# Fitting a helical minibinder to shikimate kinase

This site on a Roseobacteraceae shikimate kinase mixes nonpolar surface with charge. Alanines, leucines and phenylalanines lie among acidic and basic side chains, so a binder has to cover the hydrocarbon without leaving charged groups short of water or partners.

Target sequence: MKCAVVVTGLPAGGKTTIARELAQRLGFELLDKDDFLESLFERFEVRSAEDRTRLSRQSDHAFKAAALQAGSAVLVSHWRALGDNNESGTPSDWLSLEYGRIVEVCCLCSPETAQMRFLSRSRHPGHLDRQCDIDLLSRKMASWMRRFPLGIGVLVEAETEGGFDIGPLAEEIREALARG

Starting binder sequence: MREEVEKMSNPDMRHQLGVDRANIILYIEASGGNPSPAVQAKIDWLQERMRVMKEELARRAAQ

Computed backbone of the complex, before any changes:
């Protein structure tokens, strides 16, 4: 029976940082959707939002395929809500079909802090972060905040607004994964 | 290859495993499931790096 730790929360809300540490402590493979997307950005020129959307959908397929091949994993993405037909975000409906046990780690970060971190971070230019309207981003952060937690598994909340202690968090997750 | 993997931290290896898996899948898909010999060589190298990293992680866990 393979298990997943699904890391959710706002973009730039601390998901990648916490996921790297969790993967190490649990002995799980780390699958981050942005790695798949950036591999595509290295192969194809991204000139527009349409290009990015097309590559994002291709990366969704590759990300799921990797998860099907891997054992237990920590999965990081900007997730789509269950049952949502919105094109924004990585499909999440396949997760419960693939994994016998899921813990959702929801990163708790205010939309204001997440927006500040989003605007100040440096990522592959194919993400098109520089094209984002500040007022539109603020509205998106508020909307995205209502999307999480997904409700995909046993919920564990992680405070990422400031510093956090990964040790107790990892133990709580380990205990949640062991139940059954 | 093994020498370079032995210098990596466990978190870096776990991250690199994900990246290597991503690239293998993308190479196969870009080739329509039928990679040229040159592309297959890249896939084989990535698969070998994954094998070596998994082996090293297992070795460290047994210590």
């Amino acid at each position: 029976m393979k298990c997943a730790v699904v890391v959710t929360g706002l973009p730039a809300g601390g998901k990648t940082t916490i996921a790297r540490e969790l993967a190490q402590r649990l002995g799980f493979e780390l699958l981050d959707k942005d790695d798949f997307l950036e591999s595509l950005f290295e192969r194809f020129e991204v000139r527009s939002a349409e290009d990015r959307t097309r590559l994002s959908r291709q990366s969704d397929h590759a990300f799921k395929a990797a998860a099907l091949q891997a054992g237990s994993a920590v999965l990081v993405s900007h997730w789509r809500a269950l049952g949502d037909n919105n094109e924004s975000g990585t499909p999440s409906d396949w997760l419960s079909l693939e994994y016998g046990r899921i813990v959702e780690v929801c990163c708790l970060c205010s939309p204001e802090t997440a927006q500040m971190r989003f605007l100040s971070r440096s990522r592959h230019p194919g993400h098109l972060d520089r094209q984002c309207d500040i007022d539109l981003l603020s509205r998106k952060m508020a909307s995205w905040m209502r999307r999480f937690p997904l409700g995909i598994g046993v919920l564990v909340e992680a405070e990422t607004e400031g510093g956090f202690d990964i040790g107790p968090l990892a133990e709580e997750i380990r205990e949640a994964l062991a139940r059954g | 290859m093994r020498e370079e993997v032995e210098k990596m931290s466990n978190p870096d290896m776990r991250h690199q495993l994900g990246v290597d898996r991503a690239n293998i899948i993308l190479y196969i898909e870009a080739s329509g499931g039928n990679p040229s010999p040159a592309v297959q060589a890249k896939i084989d190298w990535l698969q070998e790096r994954m094998r070596v990293m998994k082996e090293e992680l297992a070795r460290r866990a047994a210590q």

The 63-residue binder met the site with its second helix. Each variant was made from the best design so far, called the working design, and compared with it. All structures and binding effects here were computed, not measured, and may be mistaken.

## 1. R21E

Binder Arg21 formed a salt bridge with target Glu29 and lay against target Ala66 and Ala70. With glutamate there, predicted binding was much weaker, and no reliable pose emerged. The swap probably turned attraction to target Glu29 into repulsion.

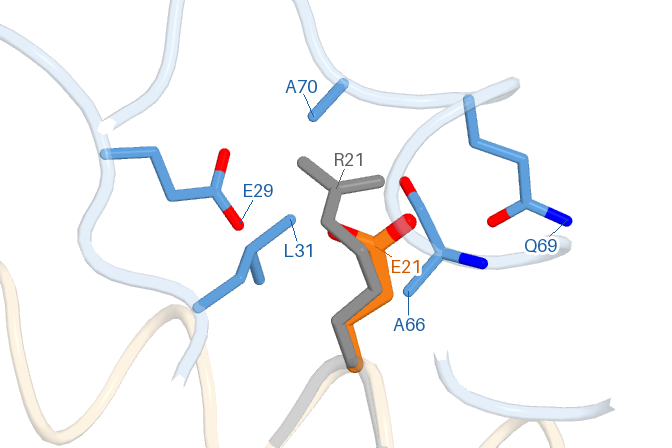
R21E overlaid on the earlier pose near target Glu29, Ala66 and Ala70, with the old side chain gray, the new one orange and target residues blue. These views use one predicted model apiece and draw its polar contacts as dashes; some don't hold up in repeat predictions, and the text doesn't count them.

## 2. R21W+L26R+E29D

Arg21 was swapped along with binder Leu26, which touched target Leu40 and Ala62, and binder Glu29, which hydrogen-bonded to target His61. This variant was far less likely to bind, by the model, and its placement was uncertain. Losing the salt bridge and putting charge on a nonpolar patch may both have contributed.

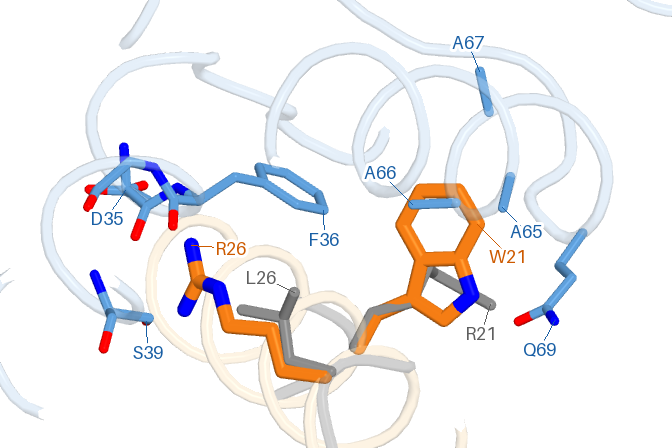
R21W+L26R overlaid on the earlier pose, near target Phe36, Ser39, Ala66 and Gln69.

## 3. D12E+L17F

Binder Asp12 paired with target Arg20, while binder Leu17 rested against target Glu29. The variant was predicted to bind more weakly and had no dependable pose. Both swaps added size while keeping the general chemistry, so either may have disturbed the fit.

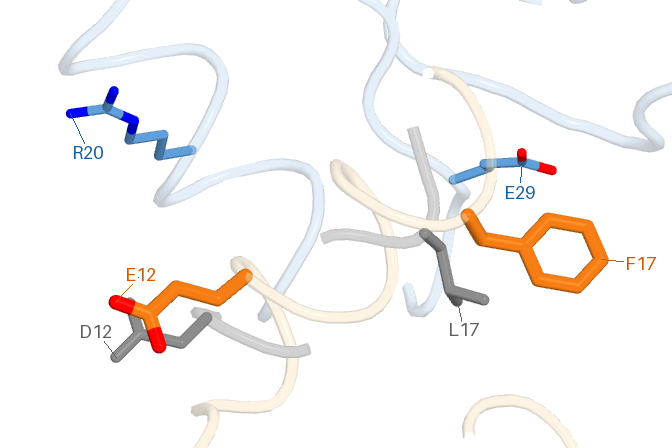
D12E+L17F with target Arg20 and Glu29.

## 4. G18S

Binder Gly18 only grazed target Glu29, Leu30, Leu31 and Phe36. The serine variant was expected to be a weaker binder. Its pose was unsettled, but the helix may pass too close to the target here to admit even a small side chain.

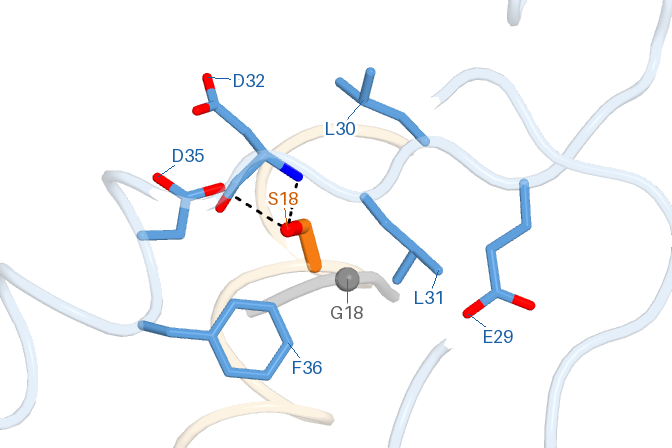
G18S beside target Glu29, Leu30, Leu31 and Phe36.

## 5. N10E+A22G+I25V

Binder Asn10 touched target Gln24, Ala22 met target Phe36, and Ile25 spanned target Ala62, Ala65, Ala66 and Gln69. Predicted binding fell sharply, leaving no trustworthy pose. Trimming two nonpolar side chains plausibly cost packing, though no swap was isolated.

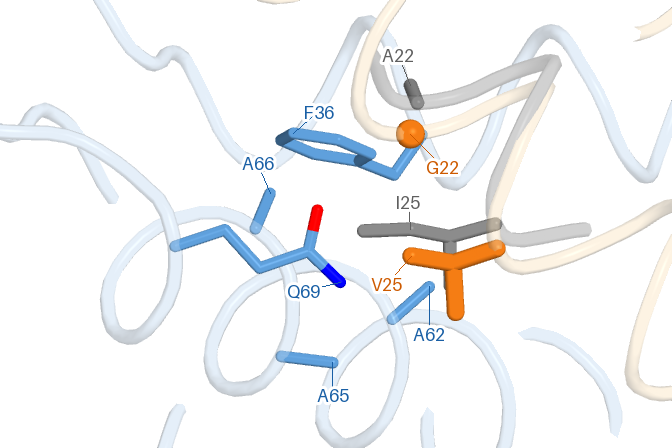
A22G+I25V facing target Phe36, Ala62, Ala65, Ala66 and Gln69.

## 6. N10E+A22G+N23D

The same swaps at binder positions 10 and 22 now accompanied one at Asn23, which hydrogen-bonded to target Ser39 and Arg43. The variant was predicted to bind more tightly and became the working design.

Asp23 kept the bond to Ser39 and formed a salt bridge with Arg43. Glu10 hydrogen-bonded to target Gln24, while Gly22 scarcely reached target Phe36. Binder Pro11 and His15 also gained packing against target Arg20 and Asp35, respectively. The new charge pair may have helped, but the gain belonged to the three swaps together.

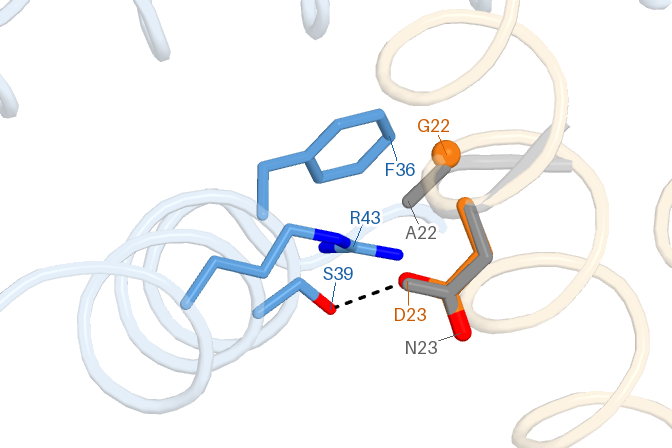
A22G+N23D with target Phe36, Ser39 and Arg43.

## 7. I25V

Binder Ile25, lying across target Ala62, Ala65, Ala66 and Gln69, was shortened by one carbon. The result was expected to be a much weaker binder. Valine reached only Ala62 and Ala65, and binder Arg21 lost its packing against Gln69. In this background, isoleucine's extra reach appeared to help seat the helix.

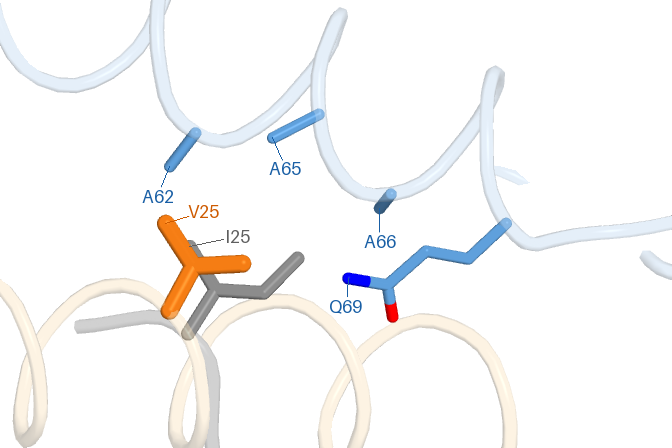
I25V against target Ala62, Ala65, Ala66 and Gln69.

## 8. L26Q

Binder Leu26 sat against target Leu40 and Ala62. Glutamine made binding far less likely, by the model, and no clear pose remained. It is similar to leucine in size, but its amide probably found little on this nonpolar patch to replace the water it would shed.

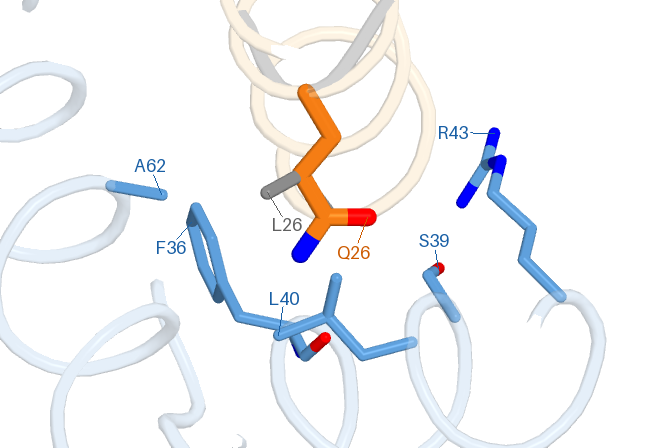
L26Q overlaid on the earlier pose, near target Phe36, Leu40 and Ala62.

## 9. E10Y+R21Y

Binder Glu10 hydrogen-bonded to target Gln24. Arg21 paired with target Glu29, touched target Ala66 and Ala70, and by now also hydrogen-bonded to target Gln69. With both replaced by tyrosine, predicted binding was much weaker and the pose doubtful. A neutral ring cannot supply arginine's salt bridge, which may explain the loss.

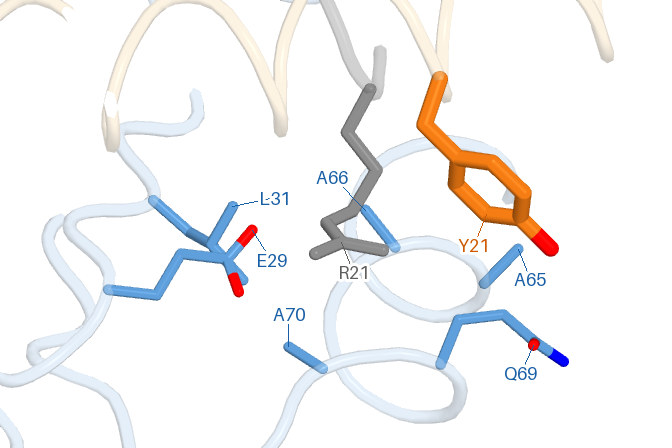
R21Y near target Glu29, Ala66, Gln69 and Ala70.

## 10. R21Y+I25V+Y27R

These swaps altered binder Arg21 at its salt bridge, Ile25 on the alanine patch, and Tyr27, which leaned against target Arg43. The variant was predicted to bind far more weakly and could not be placed reliably. Beyond the changes at 21 and 25, the new arginine may have repelled Arg43.

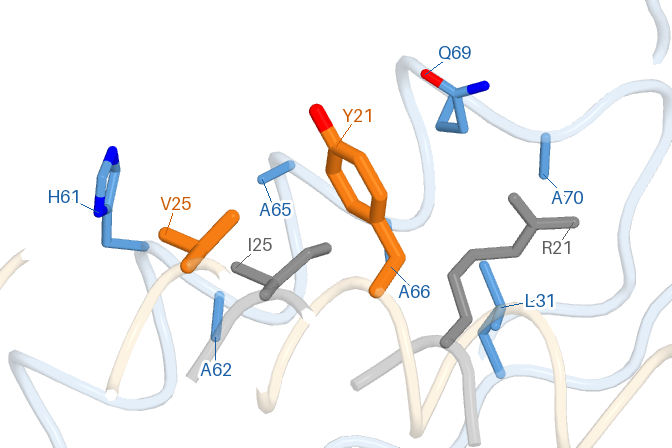
R21Y+I25V facing target Ala62, Ala65, Ala66, Gln69 and Ala70.

## 11. Y27N+A30L

Binder Tyr27 lay against target Arg43, whereas Ala30 had no lasting contact with the target. This variant was expected to be a much stronger binder, and both swaps were carried forward.

Asn27 hydrogen-bonded to Arg43, and binder Leu30 reached target Arg43 and Phe44. Leucine probably extended the nonpolar interface, since both a phenyl ring and the carbon stem of arginine offer it suitable surface, but its share could not be separated from asparagine's. Binder Asp23 lost its salt bridge to Arg43, suggesting that this pairing was dispensable.

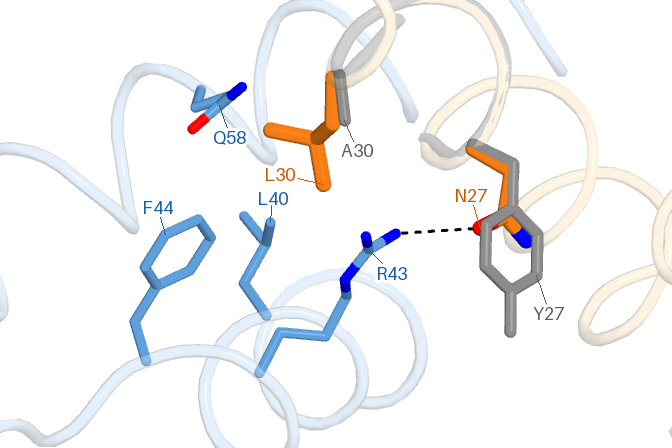
Y27N+A30L with target Leu40, Arg43, Phe44 and Gln58.

## 12. R21H+I25M

Binder Arg21 linked target Glu29 and Gln69, and Ile25 covered the neighboring alanines. Swapping both left the design far less likely to bind, by the model, with no settled pose. Histidine, short and mostly neutral, probably could not keep the salt bridge, and flexible methionine may have fitted less snugly.

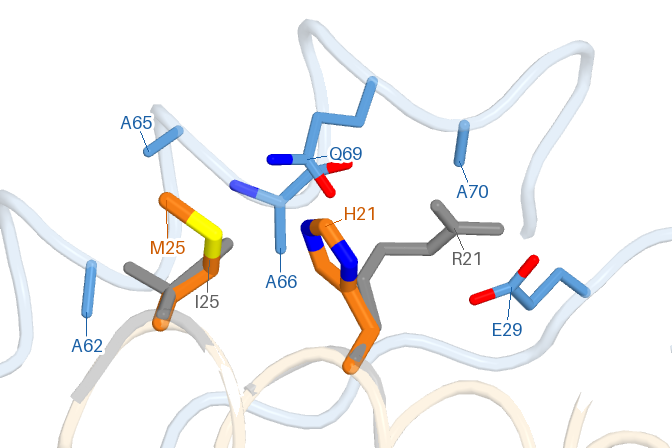
R21H+I25M overlaid on the earlier pose, near target Glu29, Ala62, Ala66 and Gln69.

## 13. R21N

Binder Arg21, the partner of target Glu29 and Gln69, was changed alone. Predicted binding weakened greatly, and the new contacts could not be established. Because asparagine is neutral, losing arginine's reach and charge appeared costly even without repulsion.

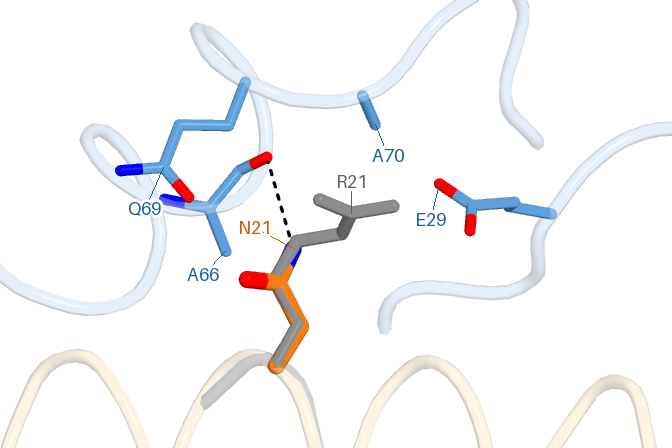
R21N near target Glu29, Ala66, Gln69 and Ala70.

## 14. R14Y

Binder Arg14 touched target Ala23 and Gly27, hydrogen-bonded to the Gly27 backbone, and shared a backbone-to-backbone hydrogen bond with target Leu30. With tyrosine, predicted binding was stronger, and the swap joined the working design.

Tyr14 gave up the bond to Gly27, kept the one to target Leu30, and lay across target Ala23, Gln24, Gly27 and Phe28. Binder Arg21 also gained packing against target Glu29. The broad ring likely covered this junction of helix and loop better than a flexible chain did.

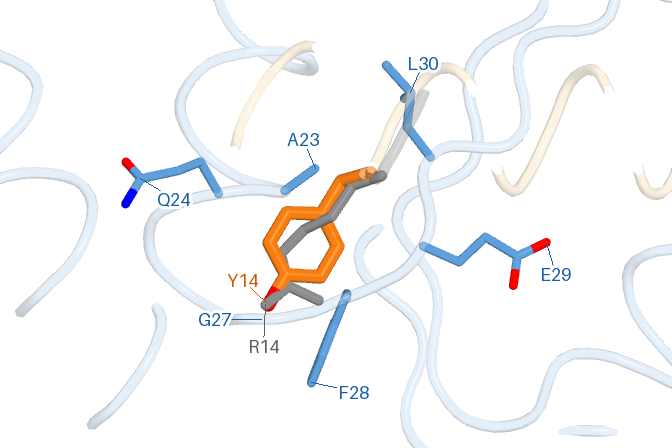
R14Y against target Ala23, Gln24, Gly27, Phe28 and Leu30.

## 15. E10Y+R21K

Binder Glu10 now only brushed target Gln24, while Arg21 engaged target Glu29, Ala66, Gln69 and Ala70. The variant was predicted to bind much more weakly.

Tyr10 rested on Gln24. Lys21 kept the salt bridge and the Ala66 contact but lost Gln69 and Ala70. Binder His15 and Leu26 gained contacts, yet Asp12's salt bridge, Tyr14's backbone bond and Leu17's packing disappeared. Positive charge alone may be insufficient at position 21, although E10Y could have shared the blame.

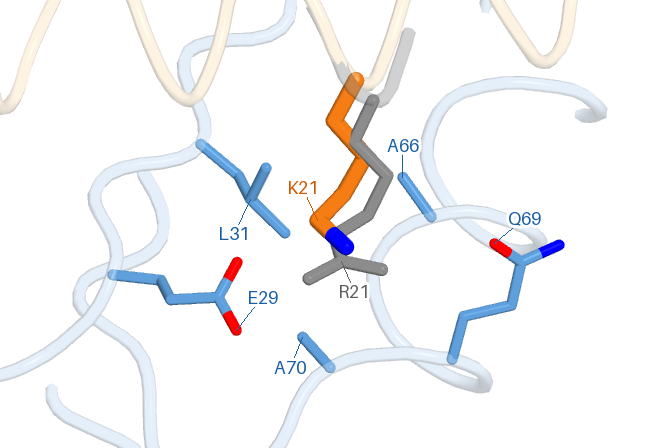
R21K with target Glu29, Ala66, Gln69 and Ala70.

## 16. L17T+I25V

Binder Leu17 touched target Glu29, and Ile25 spanned the target's alanine patch and Gln69. Predicted binding was about the same, and the working design was retained.

Thr17 still met target Glu29, Val25 touched target Ala62 and Ala66, and the binder's own Glu29 gained contact with Ala62. The large penalty seen for I25V in variant 7 therefore seemed to depend on context. Either the swaps adopted since then or L17T might have compensated; the contacts did not settle which.

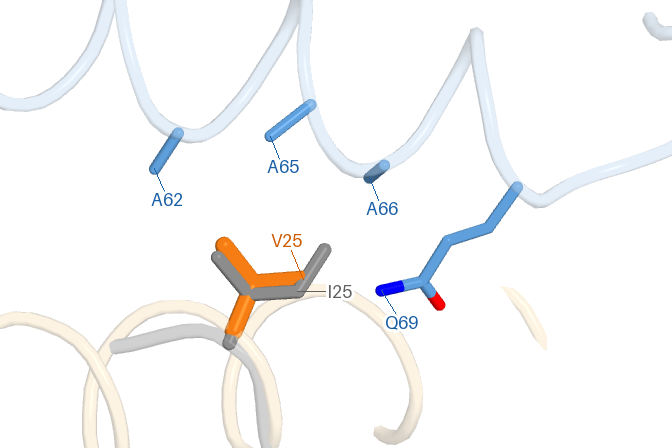
I25V beside target Ala62, Ala65, Ala66 and Gln69.

## 17. L17H

Histidine replaced binder Leu17 where it lay against target Glu29. The variant was expected to be a weaker binder. His17 kept that contact and added a hydrogen bond to the same glutamate, so the contacts did not explain the decline.

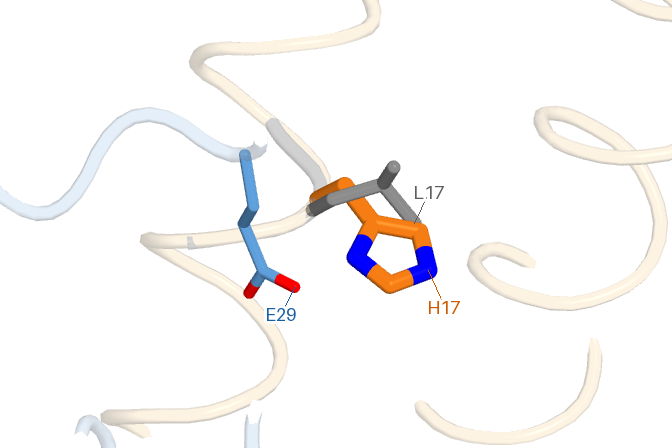
L17H beside target Glu29.

## 18. L17R+V19K+G22I

Binder Leu17 and Val19 touched target Glu29 and Asp35, respectively, and Gly22 skimmed target Phe36. Together the swaps made binding far less likely, by the model. Arg17 formed a salt bridge with target Glu29, Lys19 stayed against Asp35, and Ile22 met Asp35 and Phe36. The added contacts did not account for the loss, though isoleucine may have crowded a close approach.

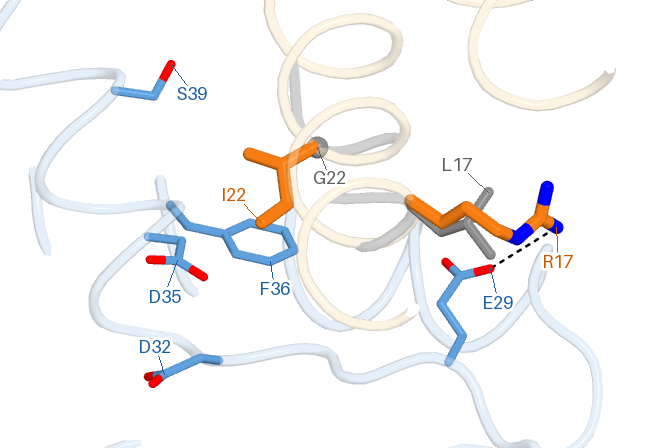
L17R+G22I near target Glu29, Asp35 and Phe36.

## The final design and the site's preferences

Variant 14 was the best overall. It carried N10E+R14Y+A22G+N23D+Y27N+A30L and was predicted to bind much more tightly than the start.

Final sequence: MREEVEKMSEPDMYHQLGVDRGDIILNIELSGGNPSPAVQAKIDWLQERMRVMKEELARRAAQ

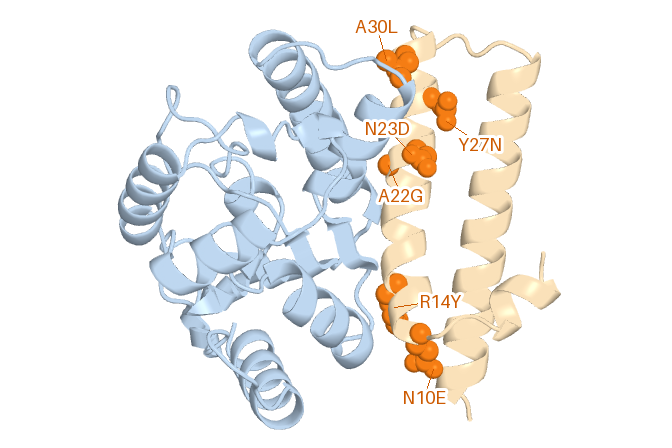
The final complex, with the target pale blue, the binder pale orange and side chains that differ from the start as orange spheres.

At the center of the binder's helix, the predictions favored Arg21 reaching target Glu29 and Gln69, Ile25 over the target's alanines, and nonpolar Leu26 against target Leu40 and Ala62. At one end they favored aromatic Tyr14 beside target Gly27 and Phe28. At the other they favored polar Asn27 together with nonpolar binder Leu30, around target Arg43 and Phe44. Binder Asp12, His15, Asp23 and Glu29 supplied polar partners for target Arg20, Asp35, Ser39 and His61, respectively, though none was tested alone.

The predictions argued against replacing Arg21, since every variant that did so fared much worse, even with lysine. They also disfavored polar side chains at binder position 26, serine in place of Gly18, histidine at 17 and possibly bulk at 22. Valine at 25 was tolerated in only one setting, leaving isoleucine the safer choice.